Q: The target is a DUF2384 domain-containing protein from Marinobacter: MHHPPWKLRRLGGGHHQVILGYTHKCDNRNRRYAMDAATQQSRRDAAFQILTTWRLDPQQKDQLLDEYENVLSVLSIADSLYAIYEGDADRASRWPSRPNAAFGGQTPLEAMLSGDCERVRKYLKYHVYNA

The starting antibody Fv, numbered sequentially along each chain, is: VH: EVQLVESGGGLIQPGGSLRLSCSASEFTLSKYATTWVRQAPGKGLEWVSIIGRFAEIDYADSVKGRFSISRDDSRNTLYLQMNSLRAEDTAVYYCARGPGRSQRRAVGFAFDIWGQGTMVTVSS VL: QSALTQPPSASGSPGQSVTISCTGTRSDVGNFGRVSWYQQHPGKAPKLIISEVNKRPSGVPARFSGSKSGNRASLTVSGLQTEDEADYYCSSANTRTDELVFGTGTKVTVL

Co-folded model of the target and the binder:
């Protein structure tokens, strides 16, 4: 695991630190303790902002973020897209809504909404780490 | 040798369907952007469809809803399913290889390997 | 997406230079567009001769060069030879939509 080299434009501010377990309100005193409910809410807020840049409607965002495992997957997917597109936030935000050959011609968003966030996360991790 | 070979062209009536294949030798298709480009007799090159290097799919407006691009990684083969064919779809169809996913910066869509094409004729 | 505009023909005598223009928009040629050029002899598949505006792939003669200014890209064939008689196409992607577009094509005749 390494630090992401880029940020999505909509992830600006302190929300990008999700891989380290705490994204905002994190400072040197608190970074090692970022496992509480405030951390989970901070991650949900960051994931909600990311899903807004992917143009999901409110019901779809609520559906995805109902499960905390999906919150973590969204954050990981966003970090991977940022790395893949070398910080081009516009291209990174368009990938989830485009039909994709790795998902049988479905969009990655459709796969995520049908419960397959882990498959999308793993696909992108392959390109980041196996490259 | 590194090459692409198209097949599946032929004569078909309007409204018919064909599936084109593009087999890759000595490189892995899924590591590259791959595209279909067509050329009507006596005319210029026209982009049809692409699978990008991160597997994203796109189509020209003229074929959206009628054509479907896909790839079978186990067979190292790119496909173009063409439905509801029209006379204006008559062309030589080429497949071509674009940028690889190991390239560190965007190079645009430069296609360095082309097949020799397969002819599709849509005529009554 | 509209095709990129090229002159329909260009000609020159052996040893002369021919320059082919490729005119697009801010969204495809102008902004960060990475224009490529293809040579096509009759009955053959296209061959990449310039990528990224001005890069020659291995095996392409140094007499082929490319440039870009504003919404206009150019291919120059210097020291024209009889085998350079072919059709030439530019290509780029729309940087907002990623749609691929080809130019209308230029037939180069060697006199």
């Amino acid at each position: 695991m390494h630090h992401p080299p880029w940020k999505l434009r909509r992830l600006g501010g302190g929300h990008h630190q999700v891989i380290l377990g705490y994204t905002h309100k994190c400072d040197n005193r608190n970074r090692r303790y970022a496992m509480d409910a405030a951390t989970q809410q901070s991650r949900r807020d960051a994931a909600f902002q990311i899903l807004t840049t992917w143009r999901l409607d409110p019901q779809q965002k609520d559906q995805l973020l109902d499960e905390y495992e999906n919150v973590l997957s969204v954050l990981s997917i966003a970090d991977s897209l940022y790395a893949i597109y070398e910080g081009d936030a516009d291209r990174a935000s368009r990938w989830p809504s485009r039909p994709n050959a790795a998902f049988g011609g479905q969009t990655p968003l459709e796969a995520m909404l049908s419960g397959d966030c882990e498959r999308v996360r793993k696909y992108l991790k392959y390109h980041v780490y196996n490259a | 040798e590194v090459q692409l070979v198209e097949s599946g062209g032929g004569l078909i009536q309007p409204g018919g369907s064909l599936r084109l294949s593009c087999s890759a030798s000595e490189f892995t298709l899924s590591k590259y952007a791959t595209t279909w480009v067509r050329q009507a007799p006596g005319k210029g090159l026209e982009w049809v469809s692409i699978i990008g290097r991160f597997a994203e799919i796109d189509y020209a407006d003229s074929v959206k809803g009628r054509f479907s691009i896909s790839r079978d990684d186990s067979r190292n083969t790119l496909y173009l399913q063409m439905n509801s064919l029209r006379a204006e779809d008559t062309a030589v169809y080429y497949c071509a290889r674009g940028p690889g996913r190991s390239q560190r910066r965007a190079v645009g869509f430069a296609f360095d390997i082309w097949g020799q094409g397969t002819m599709v004729t849509v005529s009554s | 997406q509209s095709a990129l505009t090229q002159p329909p023909s260009a000609s020159g005598s052996p040893g002369q230079s021919v320059t082919i223009s490729c005119t697009g928009t801010r969204s495809d040629v102008g902004n960060f567009g990475r224009v490529s050029w293809y040579q096509q002899h009759p009955g053959k598949a296209p061959k990449l001769i310039i990528s990224e505006v001005n890069k020659r792939p291995s095996g392409v003669p140094a007499r082929f060069s490319g440039s870009k200014s504003g919404n206009r890209a150019s291919l120059t064939v210097s020291g024209l030879q009889t085998e350079d008689e072919a059709d030439y196409y530019c290509s780029s992607a729309n940087t907002r939509t990623d749609e691929l577009v080809f130019g209308t094509g230029t037939k180069v005749t060697v006199l």

A: All structures and outcomes here are predictions about the interface, with no experiment behind them.

Q: What does heavy E56D do? Glu56 rests against target Arg98.

A: The variant ranks lower than the starting design, which remains the template. Asp56 forms a salt bridge with target Arg98 and touches Trp95, while heavy Phe54 reaches target His127. These added contacts do not explain the drop.

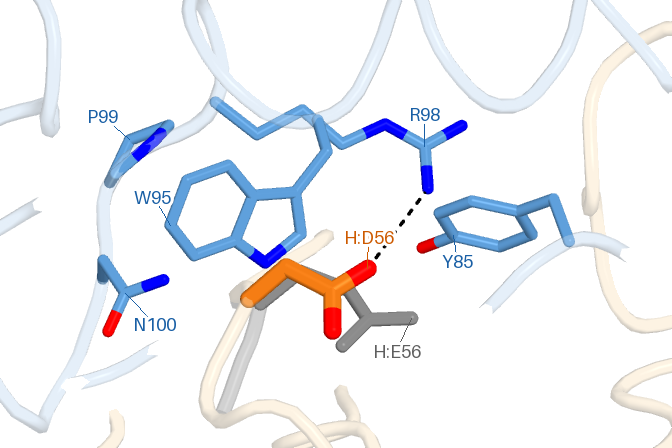
Heavy E56D near target Trp95 and Arg98, with the old side chain gray, the new one orange and target residues blue. These views use one predicted model apiece and draw its polar contacts as dashes; the discussion ignores those that don't recur across predictions.

Q: What about heavy I51L with light D98Y? Ile51 touches target Ala101, and Asp98 forms salt bridges with target Arg91, Arg94 and Arg98.

A: Predicted binding is far weaker, and no reliable pose emerges. Losing the negative charge among those arginines is a plausible cause, though the pair does not separate the edits.

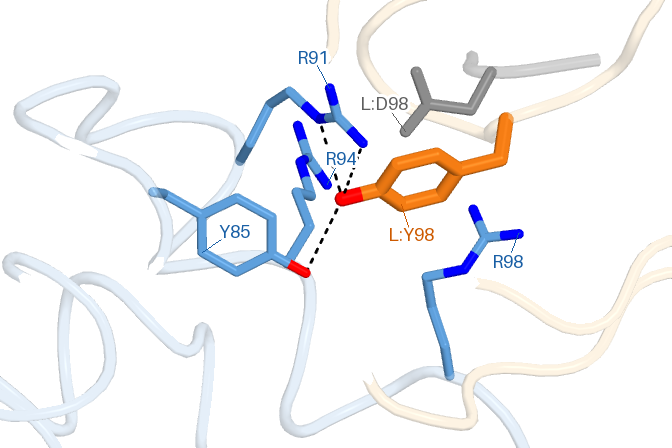
Light D98Y with target Arg91, Arg94 and Arg98.

Q: And heavy R53K with heavy I57P? Arg53 grazes target His127. Ile57 lies along target Pro99, Asn100 and Ala101, with a backbone hydrogen bond to Pro99.

A: This variant ranks far lower and cannot be placed with confidence. Proline lacks a backbone NH and restricts the chain's shape, so it may disrupt the pairing with target Pro99. R53K could also contribute.

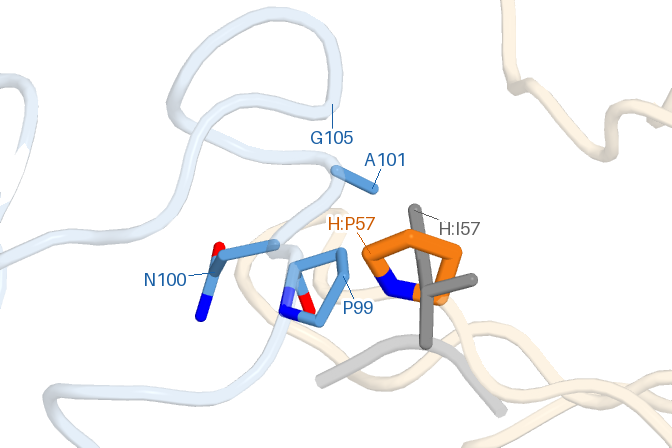
Heavy I57P beside target Pro99, Asn100 and Ala101.

Q: How does heavy A55L fare with light D98S? Ala55 sits against target Ala101, their backbones hydrogen-bonded, while Asp98 pairs with the target's arginine cluster.

A: It underperforms badly in silico, leaving the pose uncertain. Leucine may be too bulky where the backbones meet, and serine cannot replace the charge. Either could be responsible.

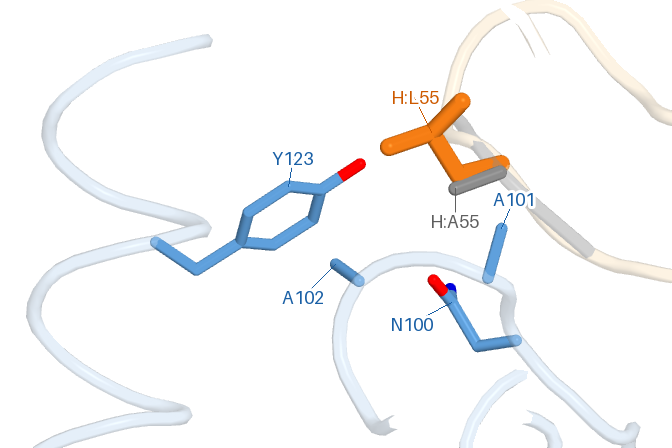
Heavy A55L among target Asn100, Ala101, Ala102 and Tyr123.

Q: Heavy Gln103 and Gly108 have no lasting contact with the target. What happens with Q103R and G108E?

A: The modelled interface improves, and this variant becomes the template. Glu108 forms a salt bridge with target Arg91, Arg103 brushes target Ile84, Glu86 and Ala131, and heavy Phe54 meets target His127. Better charge matching probably helps, but neither edit can take the credit alone.

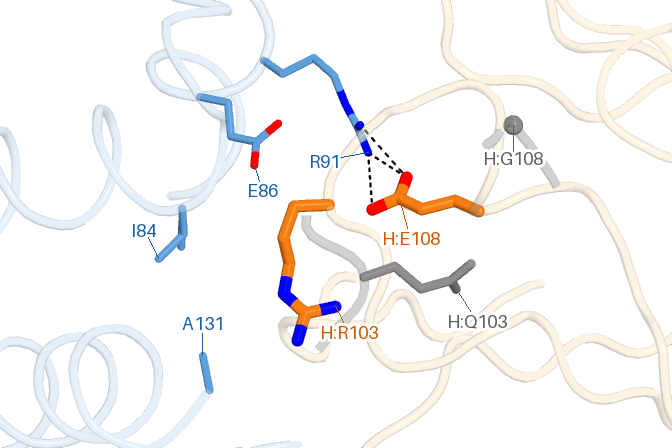
Heavy Q103R and G108E with target Ile84, Glu86, Arg91 and Ala131.

Q: Heavy Asp58 has a salt bridge to target Arg98. What does D58I do?

A: It is predicted to improve binding and joins the template. Ile58 lies against target Arg98, and heavy Glu56 touches target Trp95. Light Thr95 and Thr97 gain backbone hydrogen bonds to target Arg94 and Arg98, respectively. With light Asp98 already supplying a countercharge, target Arg98 may benefit more from a nonpolar neighbour.

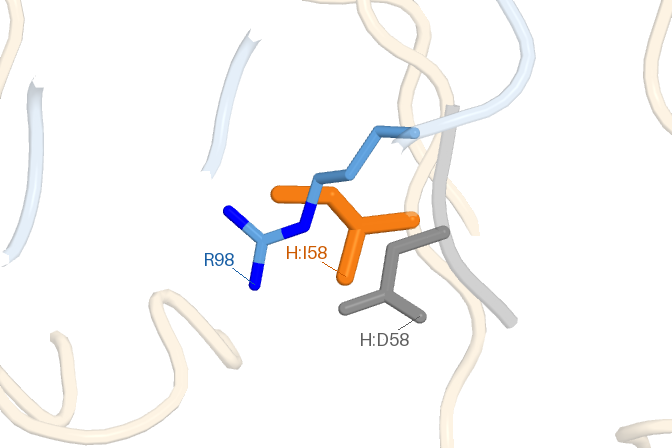
Heavy D58I next to target Arg98.

Q: What of heavy I57L, at the residue lying along target Pro99 to Ala101?

A: Predicted binding is weaker. Leu57 keeps the same partners and the backbone hydrogen bond, so the contacts offer no explanation. Perhaps isoleucine's branching near the backbone better suits this stretch.

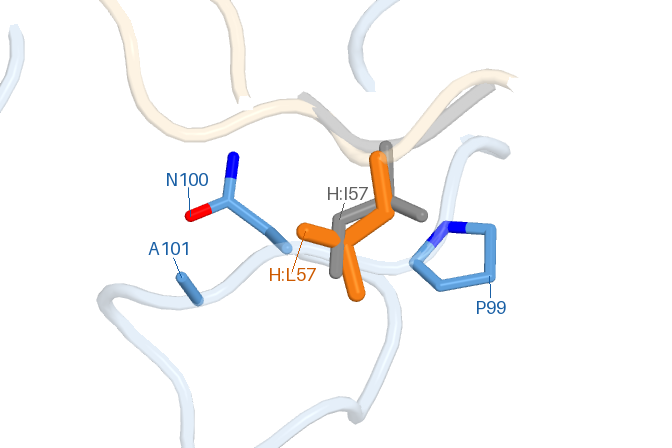
Heavy I57L against target Pro99, Asn100 and Ala101.

Q: And heavy I57G, facing that same stretch?

A: The modelled interface deteriorates sharply. Gly57 makes no stable contact and the pose shifts. Heavy Ile51 and Ala55 lose their packing against target Ala101, and heavy Phe54 loses its backbone hydrogen bond to target Trp95. Isoleucine seems to steady the surrounding loop.

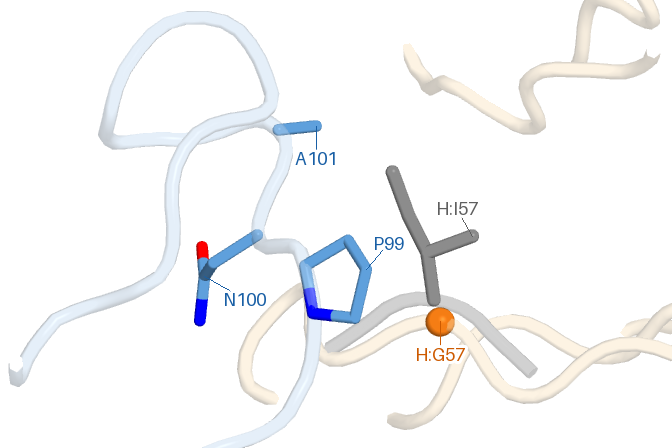
Heavy I57G with target Pro99, Asn100 and Ala101.

Q: What comes of heavy A55V plus heavy F109Y? Ala55 bonds to the backbone of target Ala101 and touches both it and Ala102. Phe109 has no persistent target contact.

A: The variant ranks far below the template, with no dependable pose. Valine, like leucine earlier, may crowd the closely paired backbones, although neither edit at heavy 55 is seen alone.

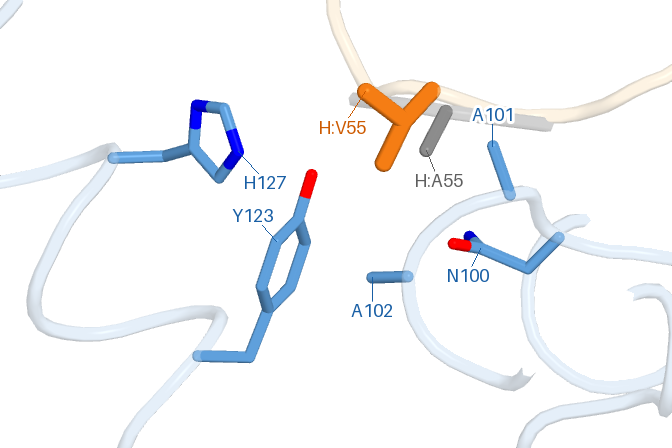
Heavy A55V near target Asn100, Ala101 and Ala102.

Q: How about heavy I57T with heavy I58L? Ile57 lines target Pro99 to Ala101, and Ile58 leans on target Arg98.

A: Together they are predicted to impair binding severely, and the placement is unresolved. Threonine keeps isoleucine's branching but is smaller and more polar, so heavy 57 may need nonpolar bulk as well as shape. I58L may share the blame.

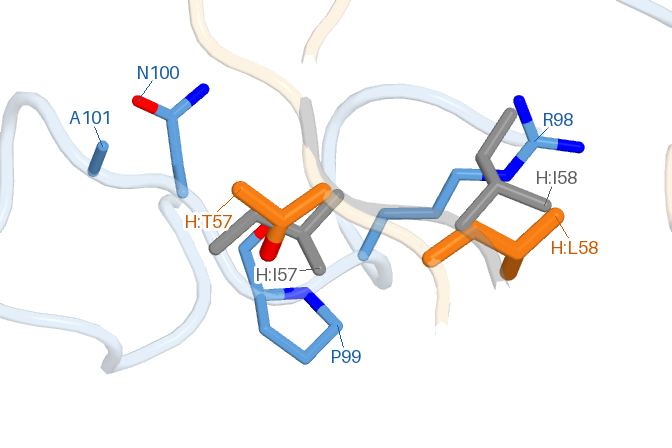
Heavy I57T and I58L along target Arg98 to Ala101.

Q: What about heavy F54S with heavy I57K? Phe54 touches target Ile84 and His127, with backbone hydrogen bonds to Trp95, Asn100 and Tyr123. Ile57 still pairs with target Pro99.

A: Predicted binding is much weaker, and there is no trustworthy pose to inspect. Both edits replace hydrophobic side chains with polar ones, which probably costs packing at either or both sites.

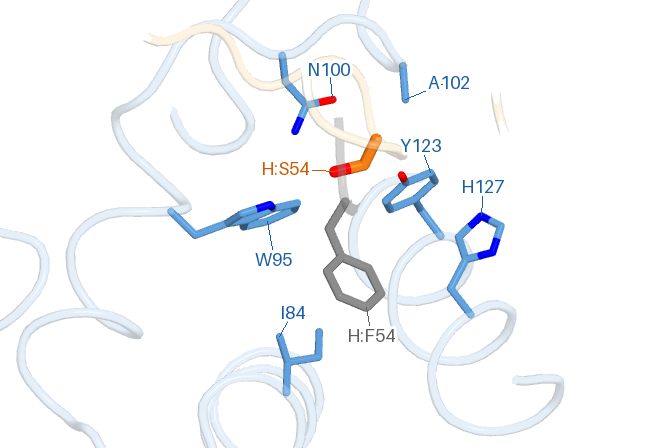
Heavy F54S among target Ile84, Trp95, Tyr123 and His127.

Q: Light Asp98 bridges target Arg91, Arg94 and Arg98. What does D98K do alone?

A: It ranks far lower. The salt bridges vanish, Lys98 sits against the like-charged target Arg91, and light Thr95 loses its backbone hydrogen bond to target Arg94. Taken with the tyrosine and serine variants, this suggests that the site needs a negative charge.

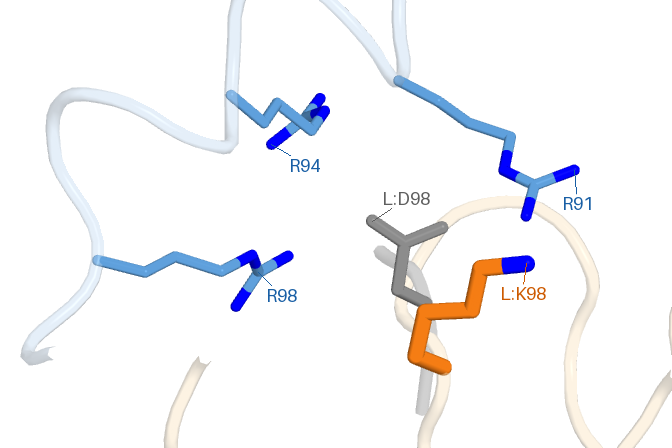
Light D98K facing target Arg91, Arg94 and Arg98.

Q: And heavy F54L with heavy E56D? Phe54 rests on target Ile84 and His127, and Glu56 on target Trp95.

A: The pair outperforms the template in silico and is carried forward. Leu54 keeps the backbone hydrogen bonds and contacts target Ile84, Tyr85, Trp95 and His127. Asp56 touches target Trp95 and forms a salt bridge with Arg98, while heavy Arg101 loses its hydrogen bond to target His127. Leucine may fit this largely aromatic pocket better than a rigid ring. E56D alone ranks lower in the starting design, but the template has since changed, so the credit stays unassigned.

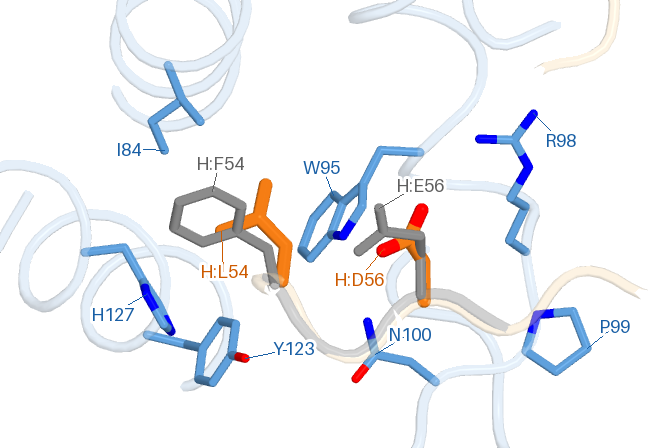
Heavy F54L and E56D with target Ile84, Trp95, Arg98 and His127.

Q: What follows from heavy I51L with heavy A106L? Ile51 touches target Ala101, while Ala106 has no regular target partner.

A: The ranking is essentially unchanged, so the template stays. Leu51 still touches target Ala101, and Leu106 reaches target Tyr85 without a net benefit. This apparent tolerance of I51L points to light D98Y as the likelier problem in their earlier pairing.

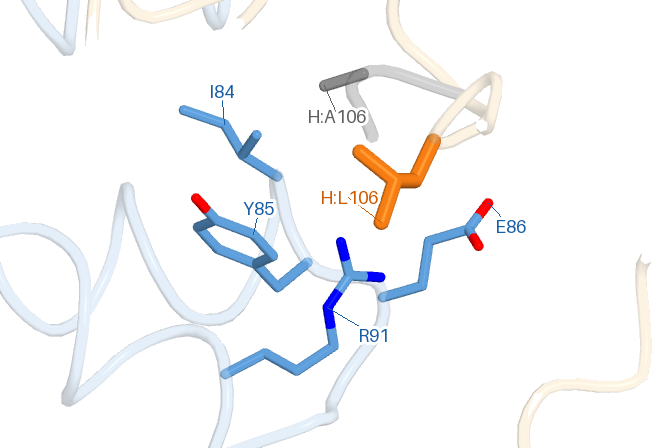
Heavy A106L near target Ile84, Tyr85 and Glu86.

Q: How do heavy L54G and heavy R103L fare? Leu54 occupies the pocket by target Trp95, and Arg103 now touches target Ala131, their backbones hydrogen-bonded.

A: They underperform by a wide margin in silico, and the pose is unsettled. Glycine would empty the pocket and loosen the loop, though losing Arg103 may matter too.

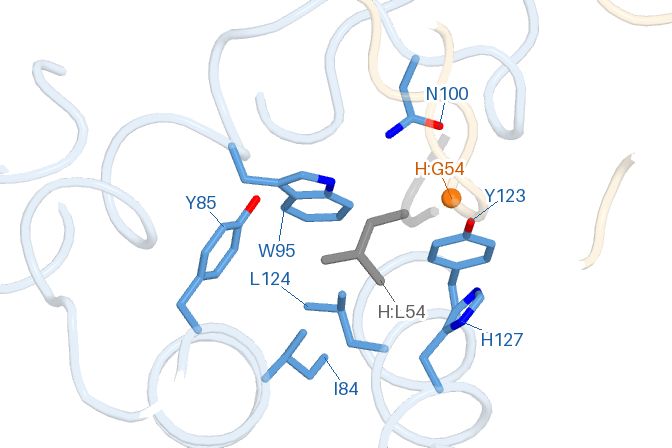
Heavy L54G amid target Ile84, Tyr85, Trp95 and His127.

Q: Which design ranks highest overall?

A: The one carrying heavy F54L, E56D, D58I, Q103R and G108E. It ranks far above the start and has a confidently predicted interface: VH: EVQLVESGGGLIQPGGSLRLSCSASEFTLSKYATTWVRQAPGKGLEWVSIIGRLADIIYADSVKGRFSISRDDSRNTLYLQMNSLRAEDTAVYYCARGPGRSRRRAVEFAFDIWGQGTMVTVSS VL: QSALTQPPSASGSPGQSVTISCTGTRSDVGNFGRVSWYQQHPGKAPKLIISEVNKRPSGVPARFSGSKSGNRASLTVSGLQTEDEADYYCSSANTRTDELVFGTGTKVTVL

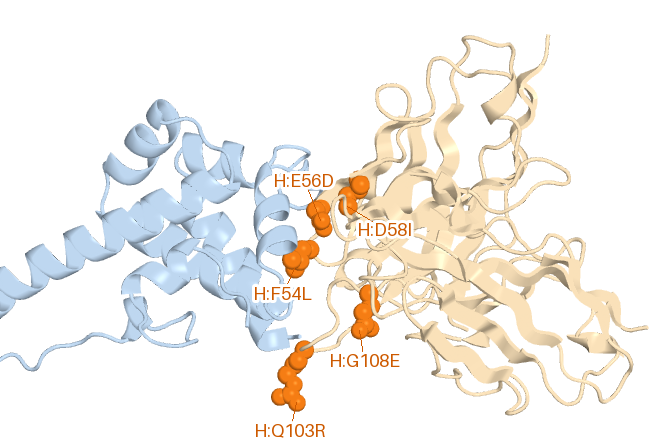
The final complex, with the target pale blue, the binder pale orange and side chains that differ from the start as orange spheres.

Q: What does this target want from a binder?

A: The predictions favor a heavy CDR2 loop fitted closely along target Arg98 to Ala102, with backbone hydrogen bonds from heavy 54, 55 and 57. They favor a hydrophobic side chain at heavy 54, leucine in the best design, and isoleucine at heavy 57, where even leucine ranks lower. Heavy 55 probably needs to stay small.

At the target's Arg91, Arg94 and Arg98, they favor the negative charge of light Asp98, supported by light CDR3 backbone hydrogen bonds and nonpolar packing from heavy Ile58. Heavy Asp56, Arg103 and Glu108 belong to the best design, but their individual benefit is unproven, and the Glu108 salt bridge is not among its final contacts.

The variants argue against removing or reversing the charge at light 98, enlarging heavy 55, putting glycine or polar residues at heavy 54 or 57, and placing proline at heavy 57, although much of that evidence comes from paired edits. An added contact does not by itself mean stronger predicted binding.